# Side-chain mutations in a nanobody directed at a fimbrial-type adhesion domain

The target, a fimbrial-type adhesion domain-containing protein from Enterobacterales, presents a chemically mixed site. Hydrophobic side chains lie among serines, glycines and glutamates on a surface of loops and strands. A binder has to cover the nonpolar groups while leaving the polar ones with partners or access to water. All structures and outcomes described here are computational predictions, and none comes from an assay.

Target sequence: MELRLHGTLIENPPCTLNDNQSLMIEFGDALSVKKIDCVNYLQRKAIPVKCTEDPGAALQVRLTGTASGFDSSALLSSVSALGIRFYLASKPLAFNSTLPIVFPGTLDLGAVPVQQPGVTLEGGEFTASAALLLEYQ

Starting nanobody (VHH): QVQLQESGGGLVQAGGSLRLSCKASGITVSTYETTWYRQAPGKERELVALISSLGVRLTVDSVKGRFTISRDNVQNTVYLEMNNLKPEDTAVYYCNALNVQTLEQYWGQGTQVTVSS

The two are predicted to dock like this:
Amino acid sequence: MELRLHGTLIENPPCTLNDNQSLMIEFGDALSVKKIDCVNYLQRKAIPVKCTEDPGAALQVRLTGTASGFDSSALLSSVSALGIRFYLASKPLAFNSTLPIVFPGTLDLGAVPVQQPGVTLEGGEFTASAALLLEYQ
Amino acid sequence: QVQLQESGGGLVQAGGSLRLSCKASGITVSTYETTWYRQAPGKERELVALISSLGVRLTVDSVKGRFTISRDNVQNTVYLEMNNLKPEDTAVYYCNALNVQTLEQYWGQGTQVTVSS
Repeated sequence: MELRLHGTLIENPPCTLNDNQSLMIEFGDALSVKKIDCVNYLQRKAIPVKCTEDPGAALQVRLTGTASGFDSSALLSSVSALGIRFYLASKPLAFNSTLPIVFPGTLDLGAVPVQQPGVTLEGGEFTASAALLLEYQ
Repeated sequence: QVQLQESGGGLVQAGGSLRLSCKASGITVSTYETTWYRQAPGKERELVALISSLGVRLTVDSVKGRFTISRDNVQNTVYLEMNNLKPEDTAVYYCNALNVQTLEQYWGQGTQVTVSS
């Protein structure tokens, strides 16, 4: 009987995003529902990219998370009609898509709430979570 | 066994009011996003109102100011207060419970609302 093994070796860069710390983005608890239009309430965060040695190859980032049902480009939040779109600098960052990055430096992560068309949200607390992964190209 | 049971539908004159109830069993309703949908004959099912697990409320613009969603955690029930009803509100109304983290969801069987002119 022949034993067959299958696996994929993945080399991670010797690098971290935000010193391996979670990033909290706060939109506040008093958002004006008339202004949630994928422009208002944009939050930007600078995310350090630090490497212990030269990675030796080009780097990219990937956003993972659950897309909202109403907008496949928006992260599902605790309110299913409210999602979050992400940007690196001016470029949209779609789920399971990658964007090249420059090392060394910081990432300019943008996050903006978007809502399902034709609805009115009352104010309140919402949460969402996603993962930002650093990879070789 | 998870069940969502809608009640409170019926026939009402335009301008009237109804309160729909969605009583849950087999789940704790406050840990789910609860949504009222409606479907008129020949039309797609549409969102009407929702209340998130954290208590955020949302209504579709066509019912804004007329419909109010609320949750009673003790009774494990979500309500839809419908005021100033119009003939275009005539539909079967469905309750849906969604866990946004796992995408687990449940549907009720629906309750008929008929608004006469």

Residues are numbered sequentially along each chain, without an antibody numbering scheme.

In the starting model, binder Arg57, Thr59 and Asp61 form backbone-to-backbone hydrogen bonds with target Glu122, Thr120 and Gly118, respectively, much as neighbouring strands do in a sheet. Binder Leu54, Val56 and Leu58, all in CDR2, supply nonpolar contacts, while Glu33 in CDR1 and Val100 in CDR3 meet target Ser80 and Ser78, respectively. Each variant is made from, and compared with, the best design so far.

## 1. R57Y and L58Y

The grip of the R57Y/L58Y variant on the target is predicted to loosen greatly. In the starting design, binder Arg57 forms a salt bridge with target Glu122, and Leu58 rests against target Val119 and Leu121. The double mutant cannot be placed reliably on the target. Tyrosine removes the charge at one position and adds bulk at the other, but the two effects cannot be separated here. The starting design is kept.

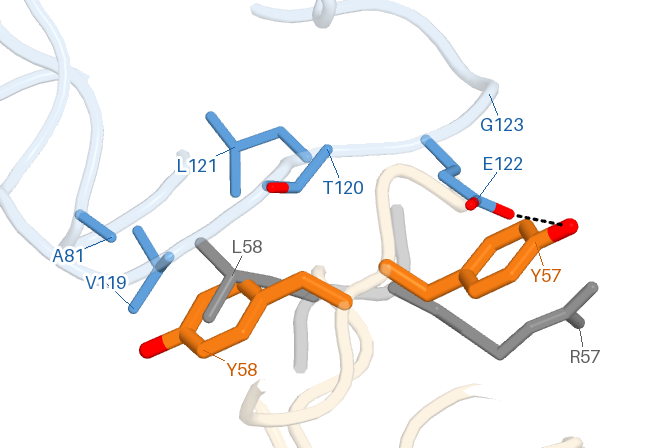
R57Y and L58Y near target Val119, Leu121 and Glu122, with old side chains in gray, new ones in orange and target residues in blue. Only one of the repeated predictions is pictured each time, with dashes for its possible hydrogen bonds; a bond that most other predictions lack is treated as absent in the text.

## 2. L54R

If L54R is introduced into the binder, binding to the target is expected to weaken. Leu54 lies against target Glu125, so an arginine might seem well placed for a salt bridge. The prediction, however, settles on no dependable binding arrangement. Leucine's nonpolar shape may matter more here than the charge of its neighbour, and it stays.

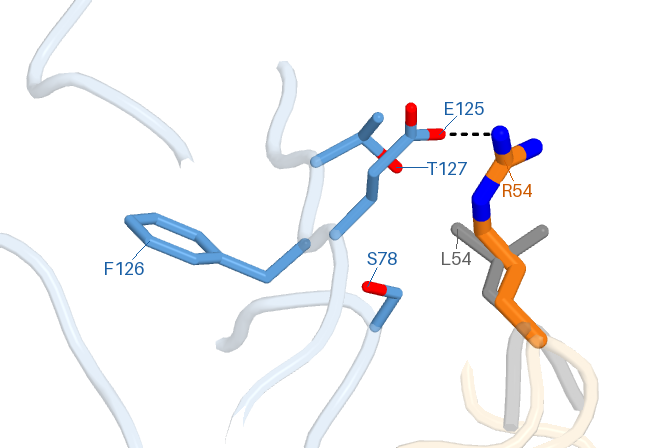
L54R with target Ser78, Glu125, Phe126 and Thr127.

## 3. E33D and V56R

If E33D and V56R are introduced, the computed verdict for binding is severe impairment. Binder Glu33 hydrogen-bonds to target Ser80, including its backbone, and Val56 touches target Val79, Gly124 and Glu125. The variant's position on the target is uncertain. Aspartate may be too short to reach Ser80, and arginine may bring charge into a partly nonpolar spot, but neither explanation is tested alone. Both mutations are dropped.

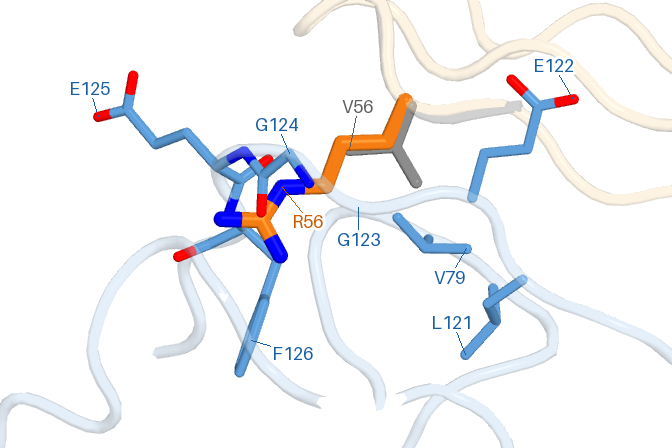
V56R, laid onto the earlier design's pose, with target Val79, Leu121, Gly124 and Glu125.

## 4. L98K

With L98K, predicted binding weakens. Leu98, in CDR3, only grazes target Ser80, and the lysine makes no consistent contact with the target. So small a change in contacts does not explain the loss. Leucine may help support the binder's own loop, and it is retained.

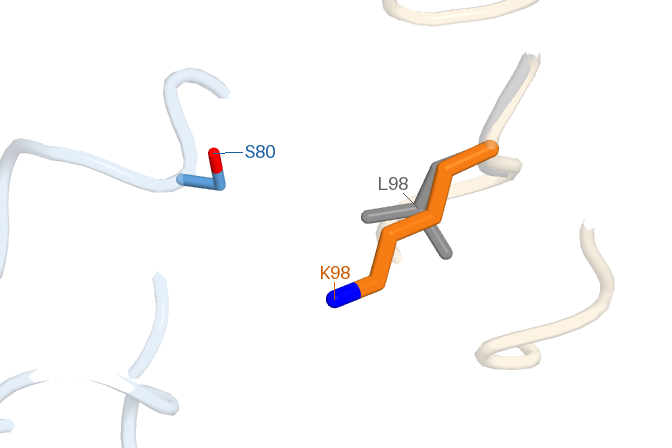
L98K with target Ser80.

## 5. L58E

L58E on the target: probable impairment, and a large one. Binder Leu58 covers the hydrocarbon side chains of target Val119 and Leu121, whereas the glutamate variant yields no trustworthy complex. Burying a carboxylate against these residues would strip away its water without supplying a polar partner, which plausibly accounts for the result. The mutation is discarded.

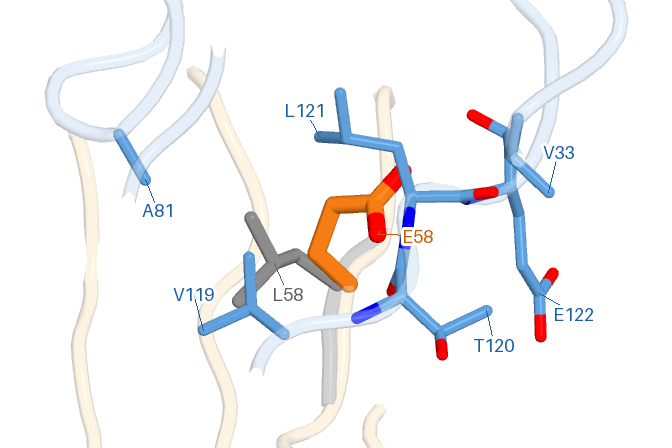
L58E, laid onto the earlier design's pose, with target Ala81, Val119 and Leu121.

## 6. S52L

The modelled grip of the S52L variant on the target loosens sharply. Ser52, in CDR2, sits at the very limit of contact with target Ser78 and Val79. Leucine might be expected to close that gap, yet the variant has no well-defined placement. There may be too little room for it, or the serine hydroxyl may help shape CDR2. Serine stays.

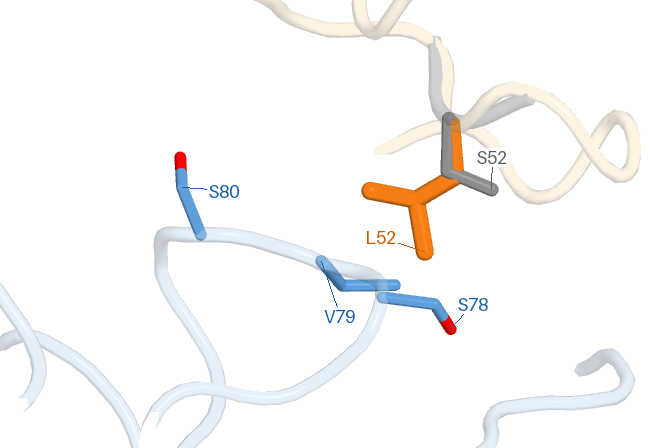
S52L, laid onto the earlier design's pose, with target Ser78, Val79 and Ser80.

## 7. L98R

If L98R is introduced into the binder, binding is predicted to weaken. Arginine brushes target Ser80 just as lightly as leucine does, so the contacts again offer no explanation. Together with L98K, the result suggests that a long, positively charged side chain suits this CDR3 position poorly. Leu98 remains.

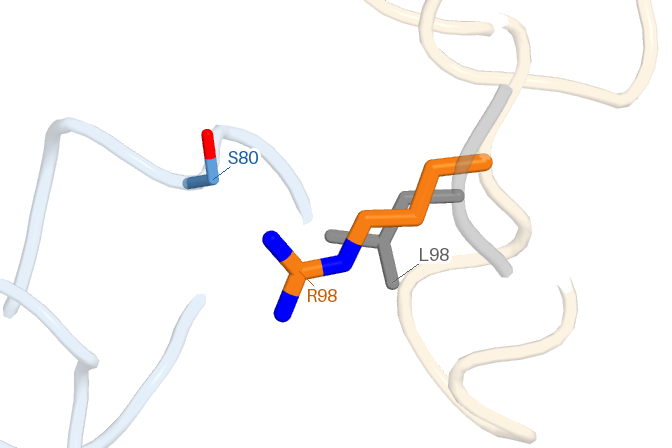
L98R with target Ser80.

## 8. S52Q

If S52Q is introduced, the predicted verdict for binding is strong impairment. Glutamine keeps binder position 52 polar beside target Ser78 and Val79, but the model cannot say reliably how the variant binds. Since polar and nonpolar replacements both fare badly, size looks a likelier cause than polarity. The mutation is not kept.

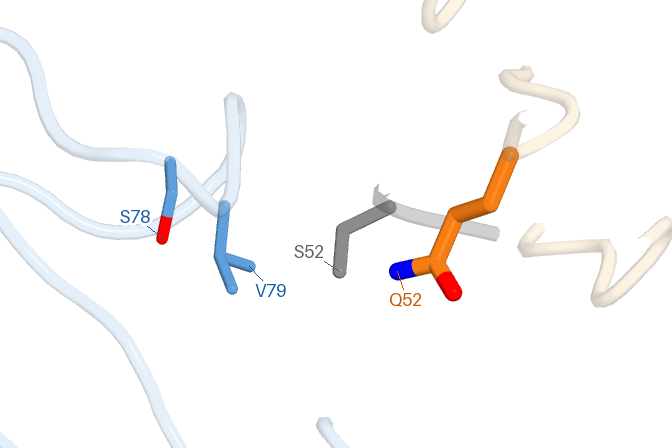
S52Q with target Ser78 and Val79.

## 9. S52Y and L54H

With S52Y and L54H, computed binding weakens substantially. These CDR2 mutations put rings in place of the serine near target Ser78 and Val79 and the leucine against target Glu125. No credible arrangement of the complex emerges. Other single mutations at both positions are already unfavorable, so either change could be responsible, and neither is carried forward.

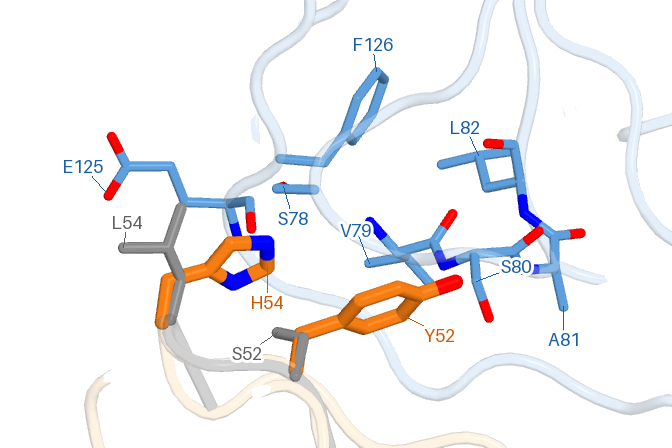
S52Y and L54H, laid onto the earlier design's pose, with target Ser78, Val79, Glu125 and Phe126.

## 10. S52P and V100P

S52P with V100P on the target: probable impairment, by a wide margin. Binder Ser52 and Val100 both lie by target Ser78, with Val100 making the firmer contact. The variant's binding mode is unresolved. Proline restricts the backbone and removes an amide hydrogen, so it could distort CDR2, CDR3 or both. Both original residues stay.

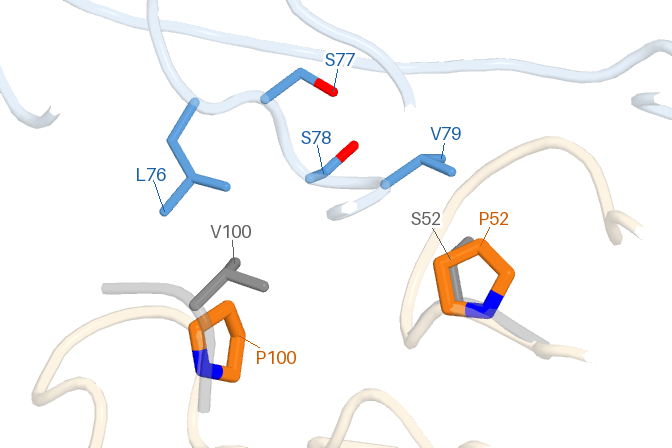
S52P and V100P, laid onto the earlier design's pose, with target Leu76, Ser77, Ser78 and Val79.

## 11. L54V

The grip of the L54V variant on the target is predicted to loosen markedly. Valine preserves the nonpolar character of the binder residue that meets target Glu125, yet gives no reliable model of the complex. It is shorter than leucine and branches closer to the backbone. Taken with L54R, this suggests that the position depends on leucine's particular reach and shape. The starting design is still the best design so far.

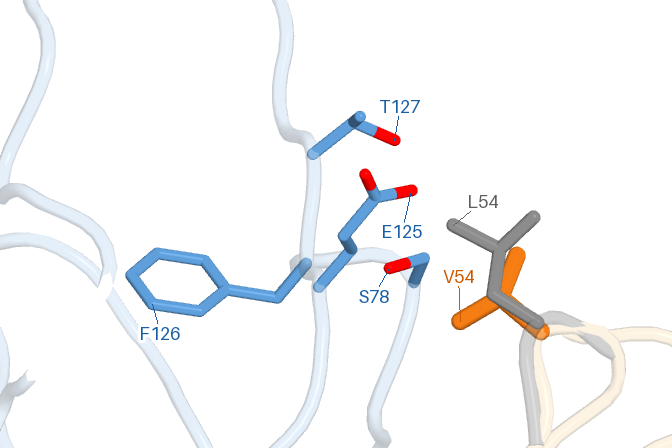
L54V with target Ser78, Glu125, Phe126 and Thr127.

## 12. V56F

If V56F is introduced into the binder, binding to the target is expected to improve. Phenylalanine keeps valine's contacts with target Val79, Gly124 and Glu125 and also reaches Leu82, Leu121, Gly123 and Phe126. The ring appears to fill a hydrophobic recess, bordered by glycines, that valine only partly occupies.

Nearby, binder Arg57 gains a backbone hydrogen bond with target Gly123, Thr59 gains a hydrogen bond to Glu122, and Asp61 gains one to the backbone of Thr120. The predicted improvement comes despite the loss of the Arg57 salt bridge to Glu122 and of binder Val100's contact with Ser78. This variant becomes the best design so far.

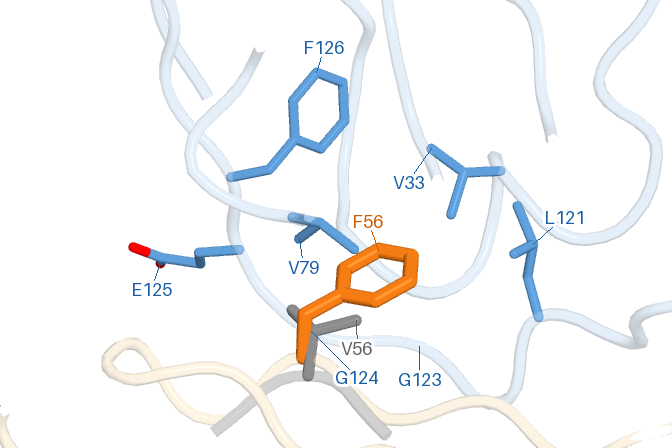
V56F with target Val79, Leu121, Gly123, Gly124, Glu125 and Phe126.

## 13. R57K

If R57K is introduced, the computed verdict for binding is essentially no change. Lysine keeps the backbone hydrogen bonds with target Glu122 and Gly123 but no longer rests against Glu122 as arginine does. Binder Val100 also shifts from target Leu76 to Ser78. Position 57 seems to contribute mainly through its backbone, although both residues compared are positively charged. Arg57 is retained.

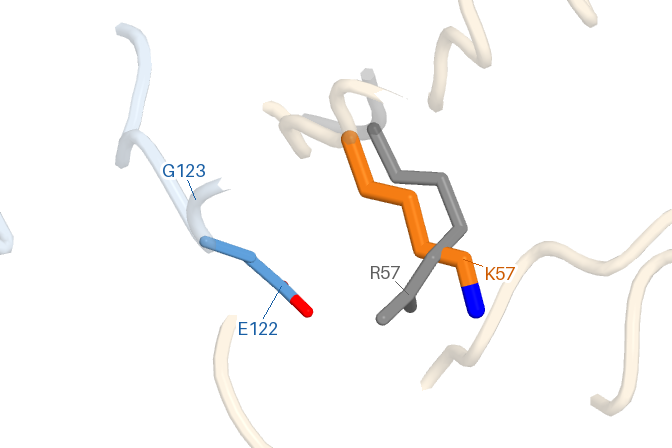
R57K with target Glu122 and Gly123.

## 14. L58V and L103T

With L58V and L103T, predicted binding improves. Binder Val58 maintains leucine's contacts with target Val119 and Leu121 and adds Ala81. Valine is compact, nonpolar and well suited to an extended backbone, which may help beside the strand-like pairing. Position 103, in CDR3, has no persistent target contact as either leucine or threonine. The contacts point toward L58V, but neither mutation is tested alone, so the gain belongs to the pair. Both join V56F in the best design so far.

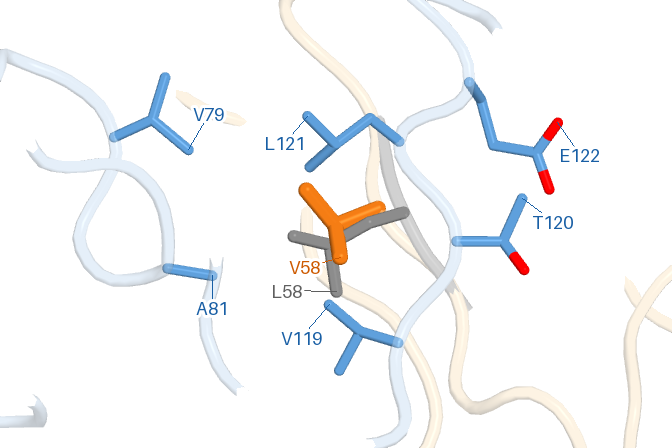
L58V with target Ala81, Val119 and Leu121.

## 15. E33N and F56L

E33N with F56L on the target: probable impairment, and a severe one. Binder Asn33 gives up glutamate's hydrogen bonds to target Ser80 and bonds to the backbone of Ser78 instead. Leu56 keeps much of the ring's footprint but loses target Leu82 and Glu125. Binder Arg57 regains its salt bridge with Glu122 while losing its backbone bond with Gly123, and Thr59 lets go of Glu122.

The salt bridge evidently does not compensate for these losses, which cannot be apportioned between the mutations. Neither is adopted.

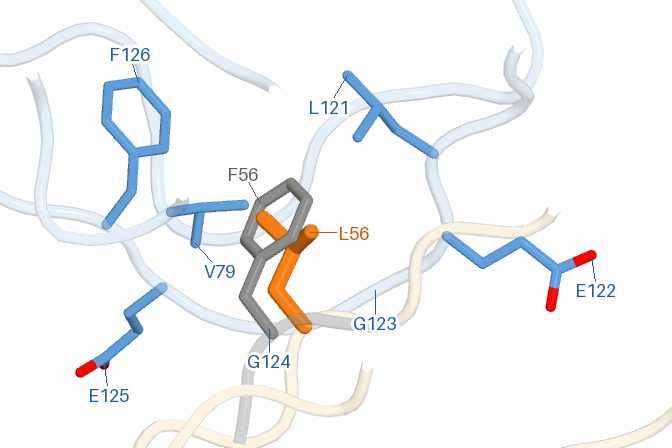
F56L with target Val79, Leu121, Gly123, Gly124 and Phe126.

## 16. F56S

The modelled grip of the F56S variant on the target loosens. Serine hydrogen-bonds to the backbone of target Gly124 and Glu125 and still lies against Gly124, but the contacts with Val79, Leu82, Leu121, Gly123 and Phe126 disappear. Binder Thr59 also stops resting against target Glu122. The new hydrogen bonds apparently offer less than the hydrophobic surface buried by the ring, so Phe56 stays.

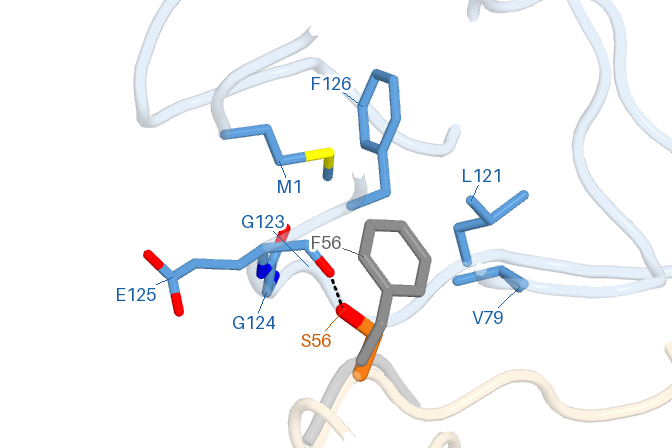
F56S with target Val79, Leu121, Gly124, Glu125 and Phe126.

## The final design

The best design overall is variant 14, which carries V56F, L58V and L103T. It is predicted to bind far better than the starting nanobody, and its interface is modelled with moderate confidence.

Final nanobody: QVQLQESGGGLVQAGGSLRLSCKASGITVSTYETTWYRQAPGKERELVALISSLGFRVTVDSVKGRFTISRDNVQNTVYLEMNNLKPEDTAVYYCNALNVQTTEQYWGQGTQVTVSS

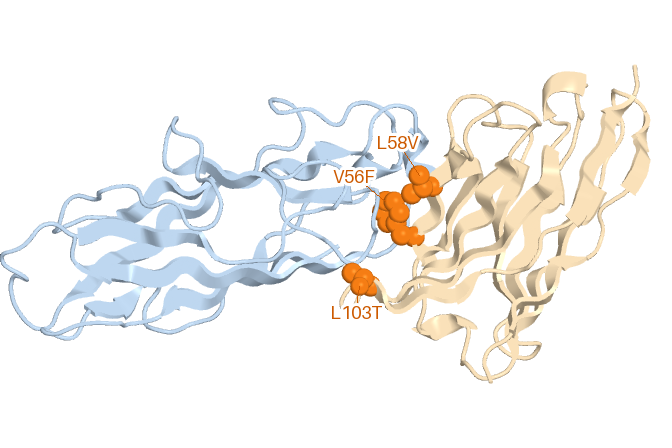
The whole final complex, with the target in pale blue, the binder in pale orange and side chains that differ from the start as orange spheres.

## What the target asks of a binder

The predictions favor an interface carried by CDR2 and the adjoining framework. Binder Arg57, Thr59 and Asp61 pair their backbones with the target segment from Gly118 to Gly123, and Lys64 rests against target Thr120. Alongside, position 56 is best served by phenylalanine, whose ring reaches target Val79, Leu82, Leu121 and Phe126. Position 58 suits an aliphatic side chain against target Ala81, Val119 and Leu121, with valine favored when accompanied by L103T. Position 57 accepts arginine or lysine and does not appear to need a salt bridge.

The models also favor keeping binder Leu54 against target Glu125 and Phe126, the small Ser52, and Leu98. Binder Glu33, hydrogen-bonded to target Ser80, and Val100, against target Leu76, are sensible to retain, although they are only ever changed alongside other residues.

The changes predicted to be worth avoiding are larger side chains at binder position 52, arginine or valine at 54, serine at 56, glutamate at 58 and positive charge at 98. Across these variants, the predictions favor close nonpolar fit beside paired backbones over added charge.